A helical minibinder against an alphaproteobacterial histidine kinase

The site on this histidine kinase from Alphaproteobacteria mixes nonpolar side chains with acidic and basic ones, across helices and a neighbouring stretch of strand. A binder must cover the greasy patches without leaving nearby charges and backbone groups short of partners. All structures and effects on binding described here come from computed predictions, not from experiments.

Target sequence: MKLLTVKELQARIAEVEGAKASAALKAQHAEDEEKRALLERLTKPSGLSDDEVMEKASIIINRAVENGQMSVQVFRFPHSLCSDNGRAINQAEAGWEATLTGIPREIYDFWKRQLQPRGYHIRYETINYPGGMPGDVGIILSWG

Starting binder: QPLYFSRRERRRARRALRRLLRLEKRMEEEGEEGATEEEKAERRELAYIVLFNALAILYGSSSQ

Here is the predicted structure of the unmutated complex.
Amino acid sequence: MKLLTVKELQARIAEVEGAKASAALKAQHAEDEEKRALLERLTKPSGLSDDEVMEKASIIINRAVENGQMSVQVFRFPHSLCSDNGRAINQAEAGWEATLTGIPREIYDFWKRQLQPRGYHIRYETINYPGGMPGDVGIILSWG
Amino acid sequence: QPLYFSRRERRRARRALRRLLRLEKRMEEEGEEGATEEEKAERRELAYIVLFNALAILYGSSSQ
């Protein structure tokens, strides 16, 4: 039979829609898994030398200067990478530096060794509030 | 000014992440004595790509 009934066509449409929804869920699950894997990797040392990080910092800074900027966000990370889930940063409490872990901590230490002596300032600040609760932290480097 | 990431940049970063994680798992299973200098150099290059483009992986799916 070349021609299906309307009921048969409706069943085939429902089947196609179900397959599309299933594929979308699988793709979302894969993205979520990759994000979790990246976040876990960010808890560990980069393995990069100061020279390698300096090369990147120079590229980022020079691009921002060419655009007339006096500051640049160099990184963004979820509060889960802070030992206190970002509380001290969000409250602007003294000692917030001690709550940094992983790559966020490595960036701070690099700044202290290499950029602070050159006159650069750094700040960590909560940049969004999903559901009214502190979310991601931005790392901002400034020279003006 | 939020960072902008193309779909191509995001795909490159995701591939680098998958390769980095596979390489690091293999190196851990083989131990430090089993890792060649080529493997160590590859790990550093992949780590560089992943960390430079981490935002594309974390936030790129909601771009545009």

The binder has 64 residues and two helices. On the first, R10, R14 and R18 pair with target E31 and E34, while E24 pairs with target R41. The second presents mostly nonpolar side chains, from Y48 to L58. All mutations below are in the binder, and each trial modifies the running best and is ranked against it.

Trial 1, E24F/I57R/L58M/Y59S, ranks far lower and yields no reliable bound structure. It removes the acid paired with target R41, replaces the residues covering target L38, and deletes the tyrosine that hydrogen-bonds to target D136. Any of these could contribute, and the starting design stays.

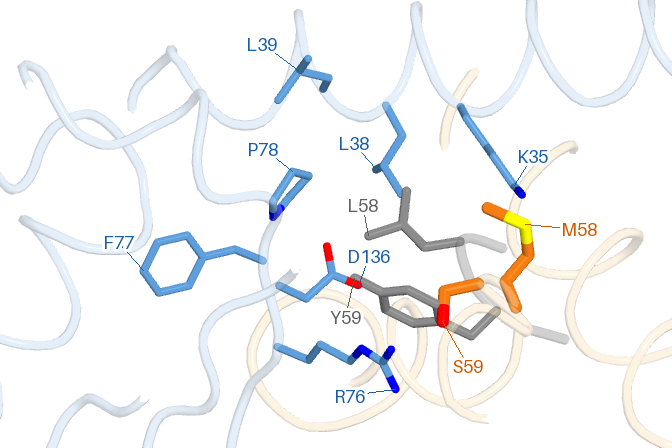
Y59S and L58M near target L38, L39, R76 and D136, with old side chains gray, new ones orange and target residues blue. These views use one predicted model apiece and draw its polar contacts as dashes; the text counts only contacts that most of the models share.

With L21W/I57E, trial 2 ranks far worse, again without a dependable placement. L21 only grazed target A37 and R41, so tryptophan may lack room, while glutamate puts a charge where I57 lay against target L38. Neither mutation is kept.

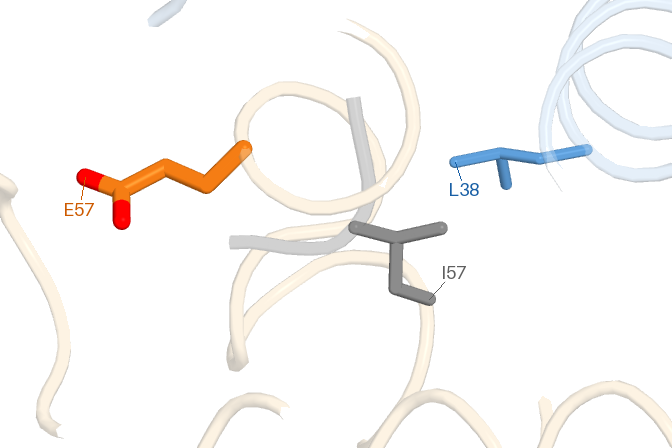
I57E beside target L38, with the variant laid onto the earlier design's pose.

Trial 3 introduces K40R/L51I and ranks higher, becoming the running best. Position 40 has no lasting target contact with either side chain. I51 keeps the leucine's contact with target I103 but leaves target S46, and binder A54 now reaches target L38. The branched isoleucine may seat the second helix better, although the mutations are not tested separately.

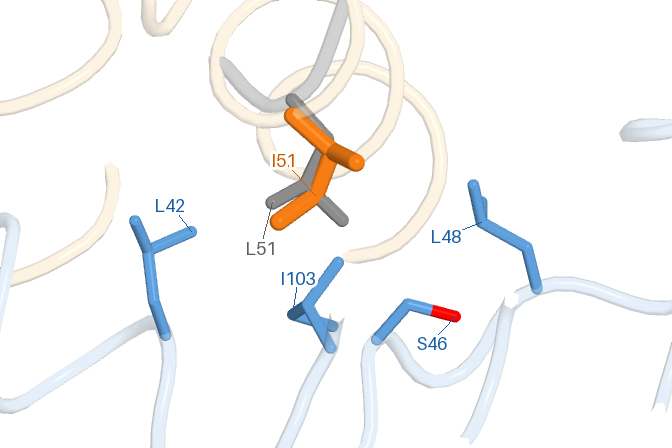
L51I among target L42, S46, L48 and I103.

Q1Y/R10K/Y48W/L58Y ranks lower in trial 4 and is dropped. K10 loses the arginine's salt bridge to target E31, and Y58 trades target L38 for K35 and P78. W48 keeps the tyrosine's packing partners, and Y1 only brushes target Q73. The lost charge pair and reduced cover of target L38 are plausible costs.

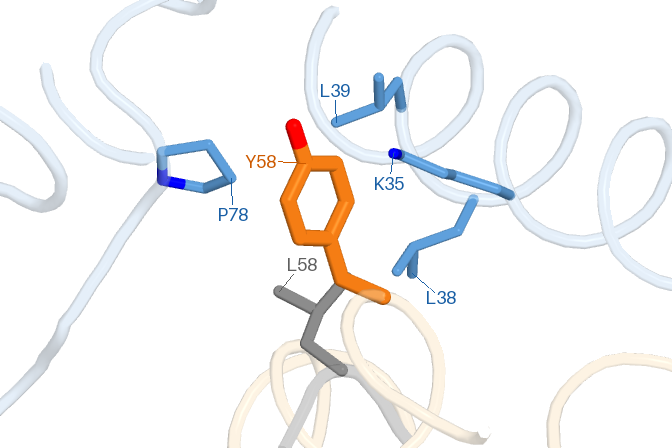
L58Y with target K35, L38, L39 and P78.

In trial 5, Y48L alone ranks about level, so the running best is unchanged. Leucine still rests on target L48 but gives up target K56, while binder L21 gains target R41. The aromatic ring appears dispensable here.

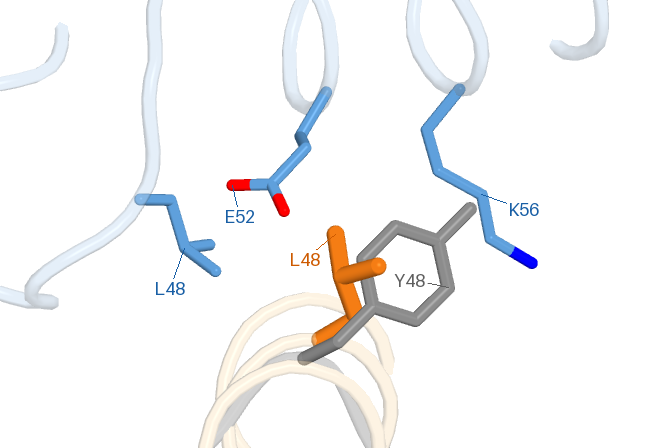
Y48L near target L48, E52 and K56.

Trial 6, F52L/I57A, ranks much lower and is discarded. F52 spanned target L48, V53 and K56, whereas leucine reaches only K56. A57 still touches target L38, but with just a methyl group. Both mutations shrink nonpolar side chains, which probably leaves the interface less well filled.

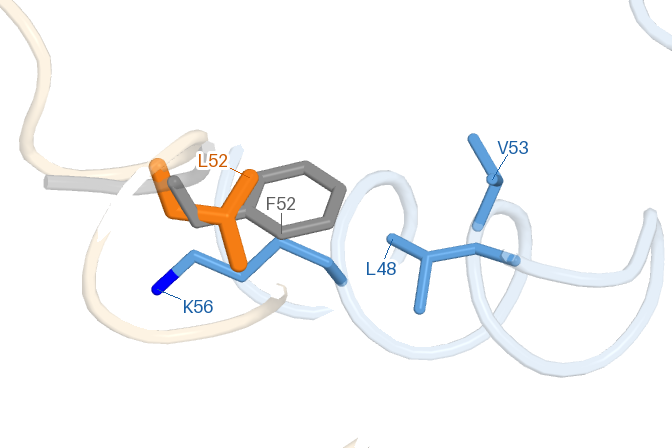
F52L against target L48, V53 and K56.

The single mutation E24W ranks far worse in trial 7 and is not retained. Glutamate both lay along target R41 and formed a salt bridge with it; with tryptophan, no convincing complex is predicted. This isolates position 24 as sensitive, whether through lost charge, added bulk or both.

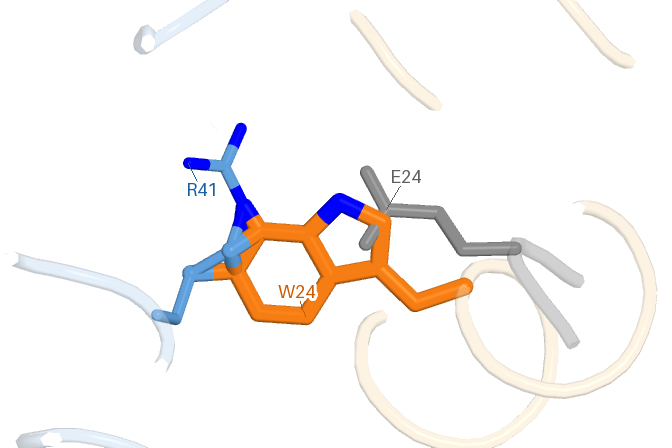
E24W next to target R41.

For R44M/I51M, trial 8, the ranking is lower and the running best stands. M44 settles on target L48 and E52, which arginine only skimmed. M51 extends beyond target I103 to R41, L42, S46 and L48, while binder L20 loses target R41. Broader contact thus brings no predicted benefit, perhaps because the longer side chain displaces its neighbours.

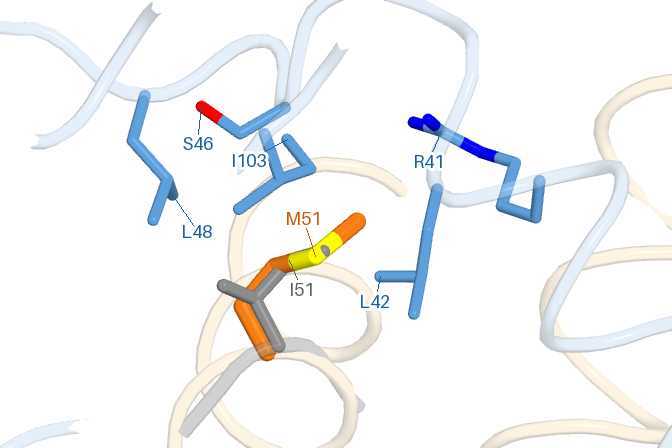
I51M surrounded by target R41, L42, S46, L48 and I103.

Trial 9 pairs L3I/E24R, ranks far lower and is set aside, with no trustworthy binding mode. L3 had only marginal contact with target R76. The likelier cause is R24, which replaces an attraction to target R41 with a like charge.

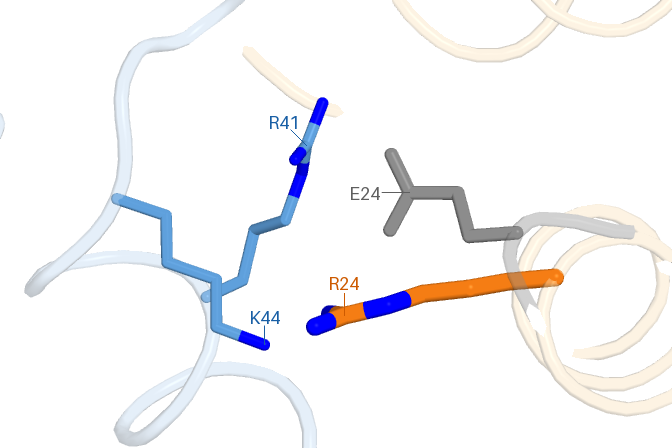
E24R near target R41 and K44.

L55N, in trial 10, ranks better and is carried forward. Leucine simply packed against target R76; asparagine keeps that contact and adds a hydrogen bond to the same residue's backbone. A short amide seems to suit this spot because the target strand offers a polar main-chain partner. Binder I51 also picks up target S46.

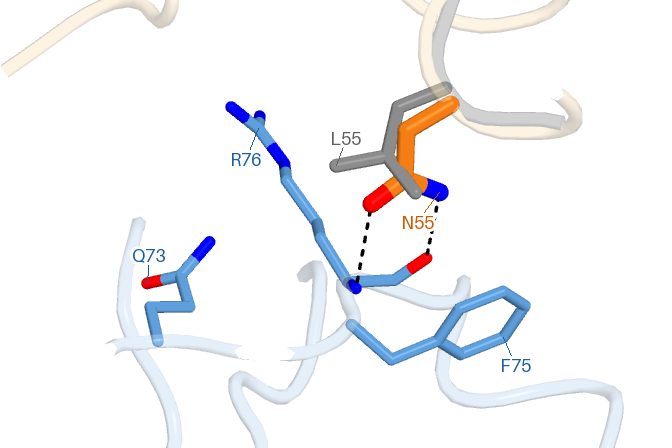
L55N alongside target Q73, F75 and R76.

Trial 11 applies Y48L to this new background, and the ranking is essentially unchanged. Leucine matches the tyrosine's contacts with target E52 and K56 and adds target L48, while binder R44 forms a salt bridge with target E52. These additions bring no clear gain, and the trial 10 design remains the running best.

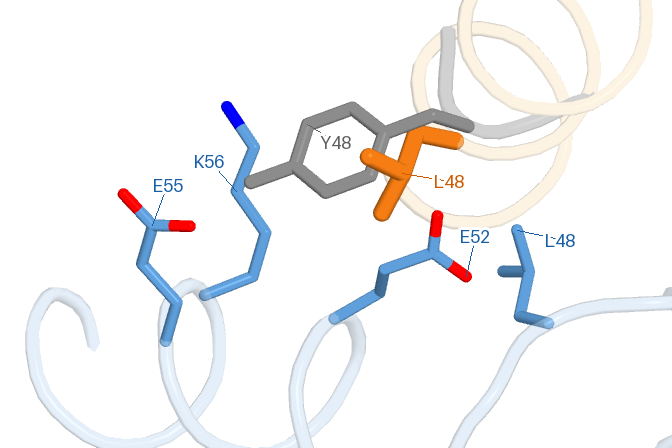
Y48L with target L48, E52, E55 and K56.

L17T/R44M/I51M/Y59F ranks much worse in trial 12 and is rejected. T17 keeps target L38 but loses E34, and F59, lacking a hydroxyl, cannot hydrogen-bond to target D136. M44 touches target E52, and M51 again spreads over its surroundings. The methionine pair already ranked lower in trial 8, so the other mutations may add to that cost.

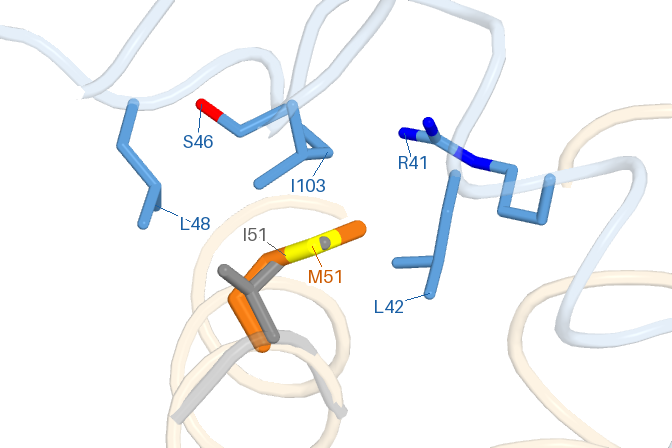
I51M amid target R41, L42, S46, L48 and I103.

Trial 13, Y4H/E45R/Y48L/G60P, ranks higher and becomes the running best. H4 and R45 make no persistent target contact, P60 just grazes target K35, and binder L48 adds target L48 to the tyrosine's partners. The notable change is at the binder's N terminus: Q1 forms a backbone-to-backbone hydrogen bond with target Q73, P2 rests on that residue, and L3 meets target I60. This extra anchoring may explain the gain, but no single mutation can be credited, and Y48L alone was neutral.

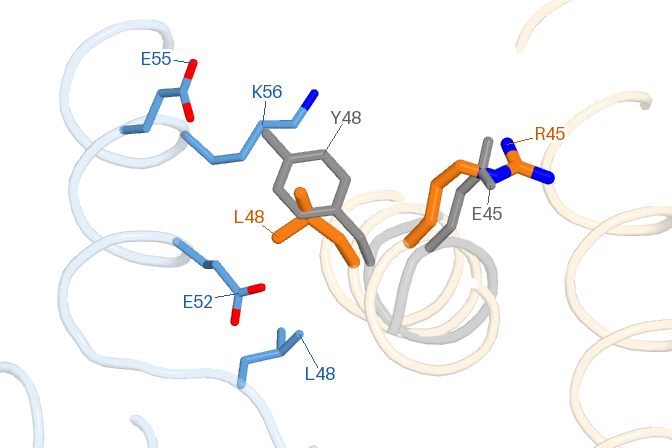
Y48L and E45R near target L48, E52, E55 and K56.

With R43N/L48V/N55W/Y59K, trial 14 ranks worse and is not adopted. W55 forfeits the hydrogen bond to the backbone of target R76, and K59 leaves target R76 and D136, bonding instead to target K35 through its backbone. V48 loses target E52, while position 43 remains out of contact. The new N-terminal contacts also disappear, so several losses probably combine.

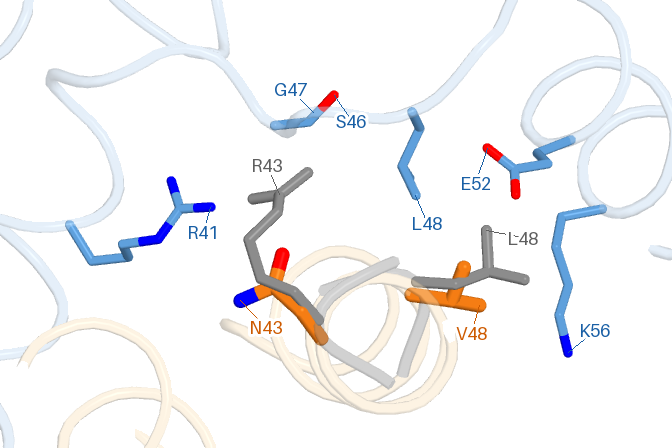
L48V and R43N near target R41, S46, L48, E52 and K56.

Trial 15 combines L17V/E24G/F52L/I57H and ranks far lower; no credible complex forms, and the running best holds. Glycine removes the partner of target R41, leucine shrinks the side chain covering target V53, K56 and I60, and the other mutations both alter the cover of target L38. Their effects cannot be separated.

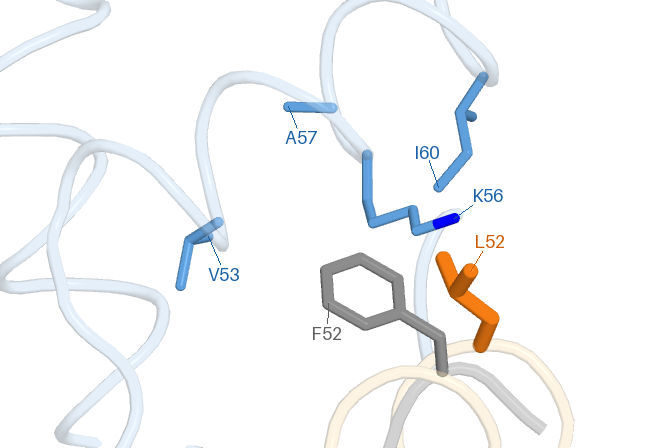
F52L near target V53, K56, A57 and I60.

In trial 16, R14K/L17I/I51Q/L58V ranks much lower and is dropped. K14 preserves the salt bridge to target E34, and I17 still covers target L38. However, Q51 puts a polar amide against target I103, the shorter V58 loses target K35 and L39, and N-terminal contacts are lost. A poorer nonpolar fit along the second helix is a reasonable inference.

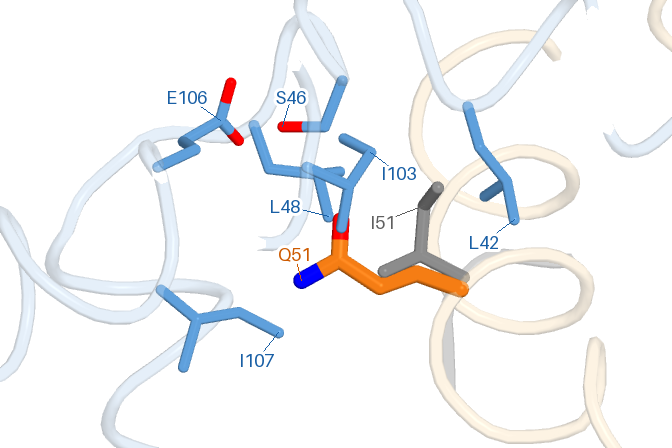
I51Q among target L42, S46, L48, I103, E106 and I107.

Q1M/E24D/R44W/I51S, trial 17, ranks far worse and leaves the running best in place. M1 keeps the backbone bond to target Q73, and W44 replaces the salt bridge to target E52 with packing and a hydrogen bond. D24 still pairs with target R41 but no longer packs along it, S51 loses target I103, and binder L17 leaves target L38. Keeping the charge at position 24 is not enough to offset this set of changes.

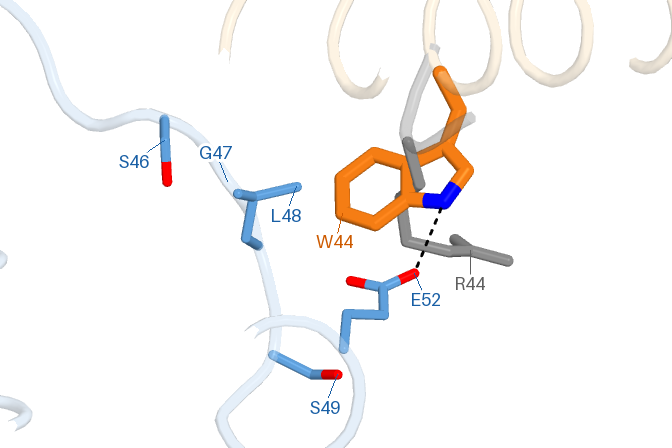
R44W beside target G47, L48 and E52.

Trial 18 makes P2H/L3R/N55D/L58K, which ranks far lower and is discarded. H2 scarcely reaches target Q73, and R3 loses target V74. D55 retains the asparagine's contacts, while K58 bonds to the backbone of target R76 but gives up target K35 and L39. Placing charges against nonpolar surfaces at positions 3 and 58 may be costly.

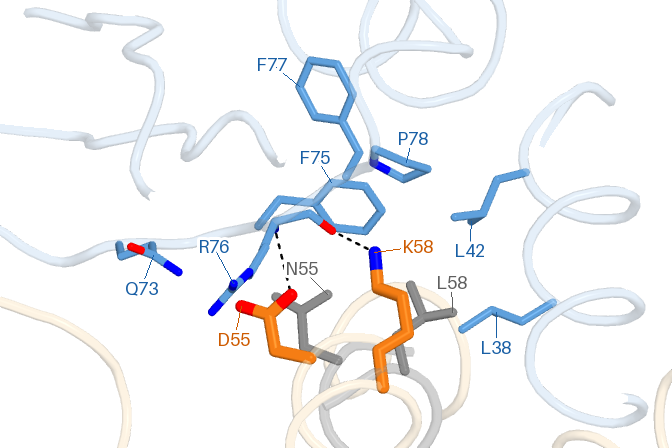
L58K and N55D near target L38, F75, R76 and P78.

On its own, I57K ranks far worse in trial 19 and is not kept. Lysine retains contact with target E34 and L38 and even forms a salt bridge with E34. Yet binder R14 loses its bridge to that glutamate, and R10 loses its bridge to target E31. The new charge appears to compete with existing pairs while offering a poorer surface to target L38.

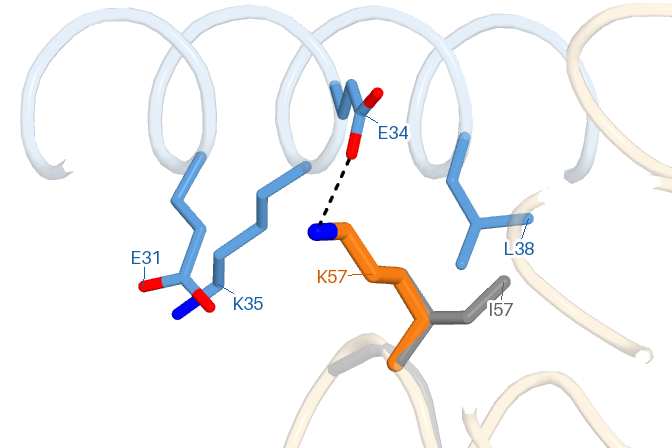
I57K near target E31, E34, K35 and L38.

The best design overall is that of trial 13, carrying Y4H/K40R/E45R/Y48L/L51I/L55N/G60P. It ranks far higher than the starting binder, and its interface is predicted with confidence.

Final binder: QPLHFSRRERRRARRALRRLLRLEKRMEEEGEEGATEEERAERRRLALIVIFNANAILYPSSSQ

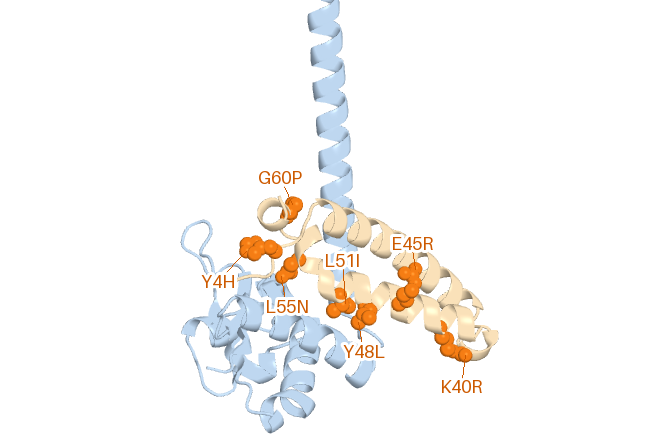
The whole final complex, with the target pale blue, the binder pale orange and side chains that differ from the start as orange spheres.

The predictions favor a nonpolar core flanked by matched polar groups. Binder L17, I57 and L58 cover target L38, I51 meets target I103, and F52 spans target V53, K56 and I60. Position 48 accepts leucine or tyrosine. Around this core, the favored pattern is glutamate at 24 for target R41, arginines at 10 and 14 for target E31 and E34, asparagine at 55 for the backbone of target R76, and tyrosine at 59 for target D136. An N terminus lying along target Q73 accompanies the best ranking.

The clearest changes to avoid, each tested alone, are tryptophan at 24 and lysine at 57. Combined mutations also argue against other replacements at those positions, smaller side chains at 52 and 58, and long or polar ones at 51. An added contact or salt bridge does not by itself improve predicted binding, particularly when existing ones are lost.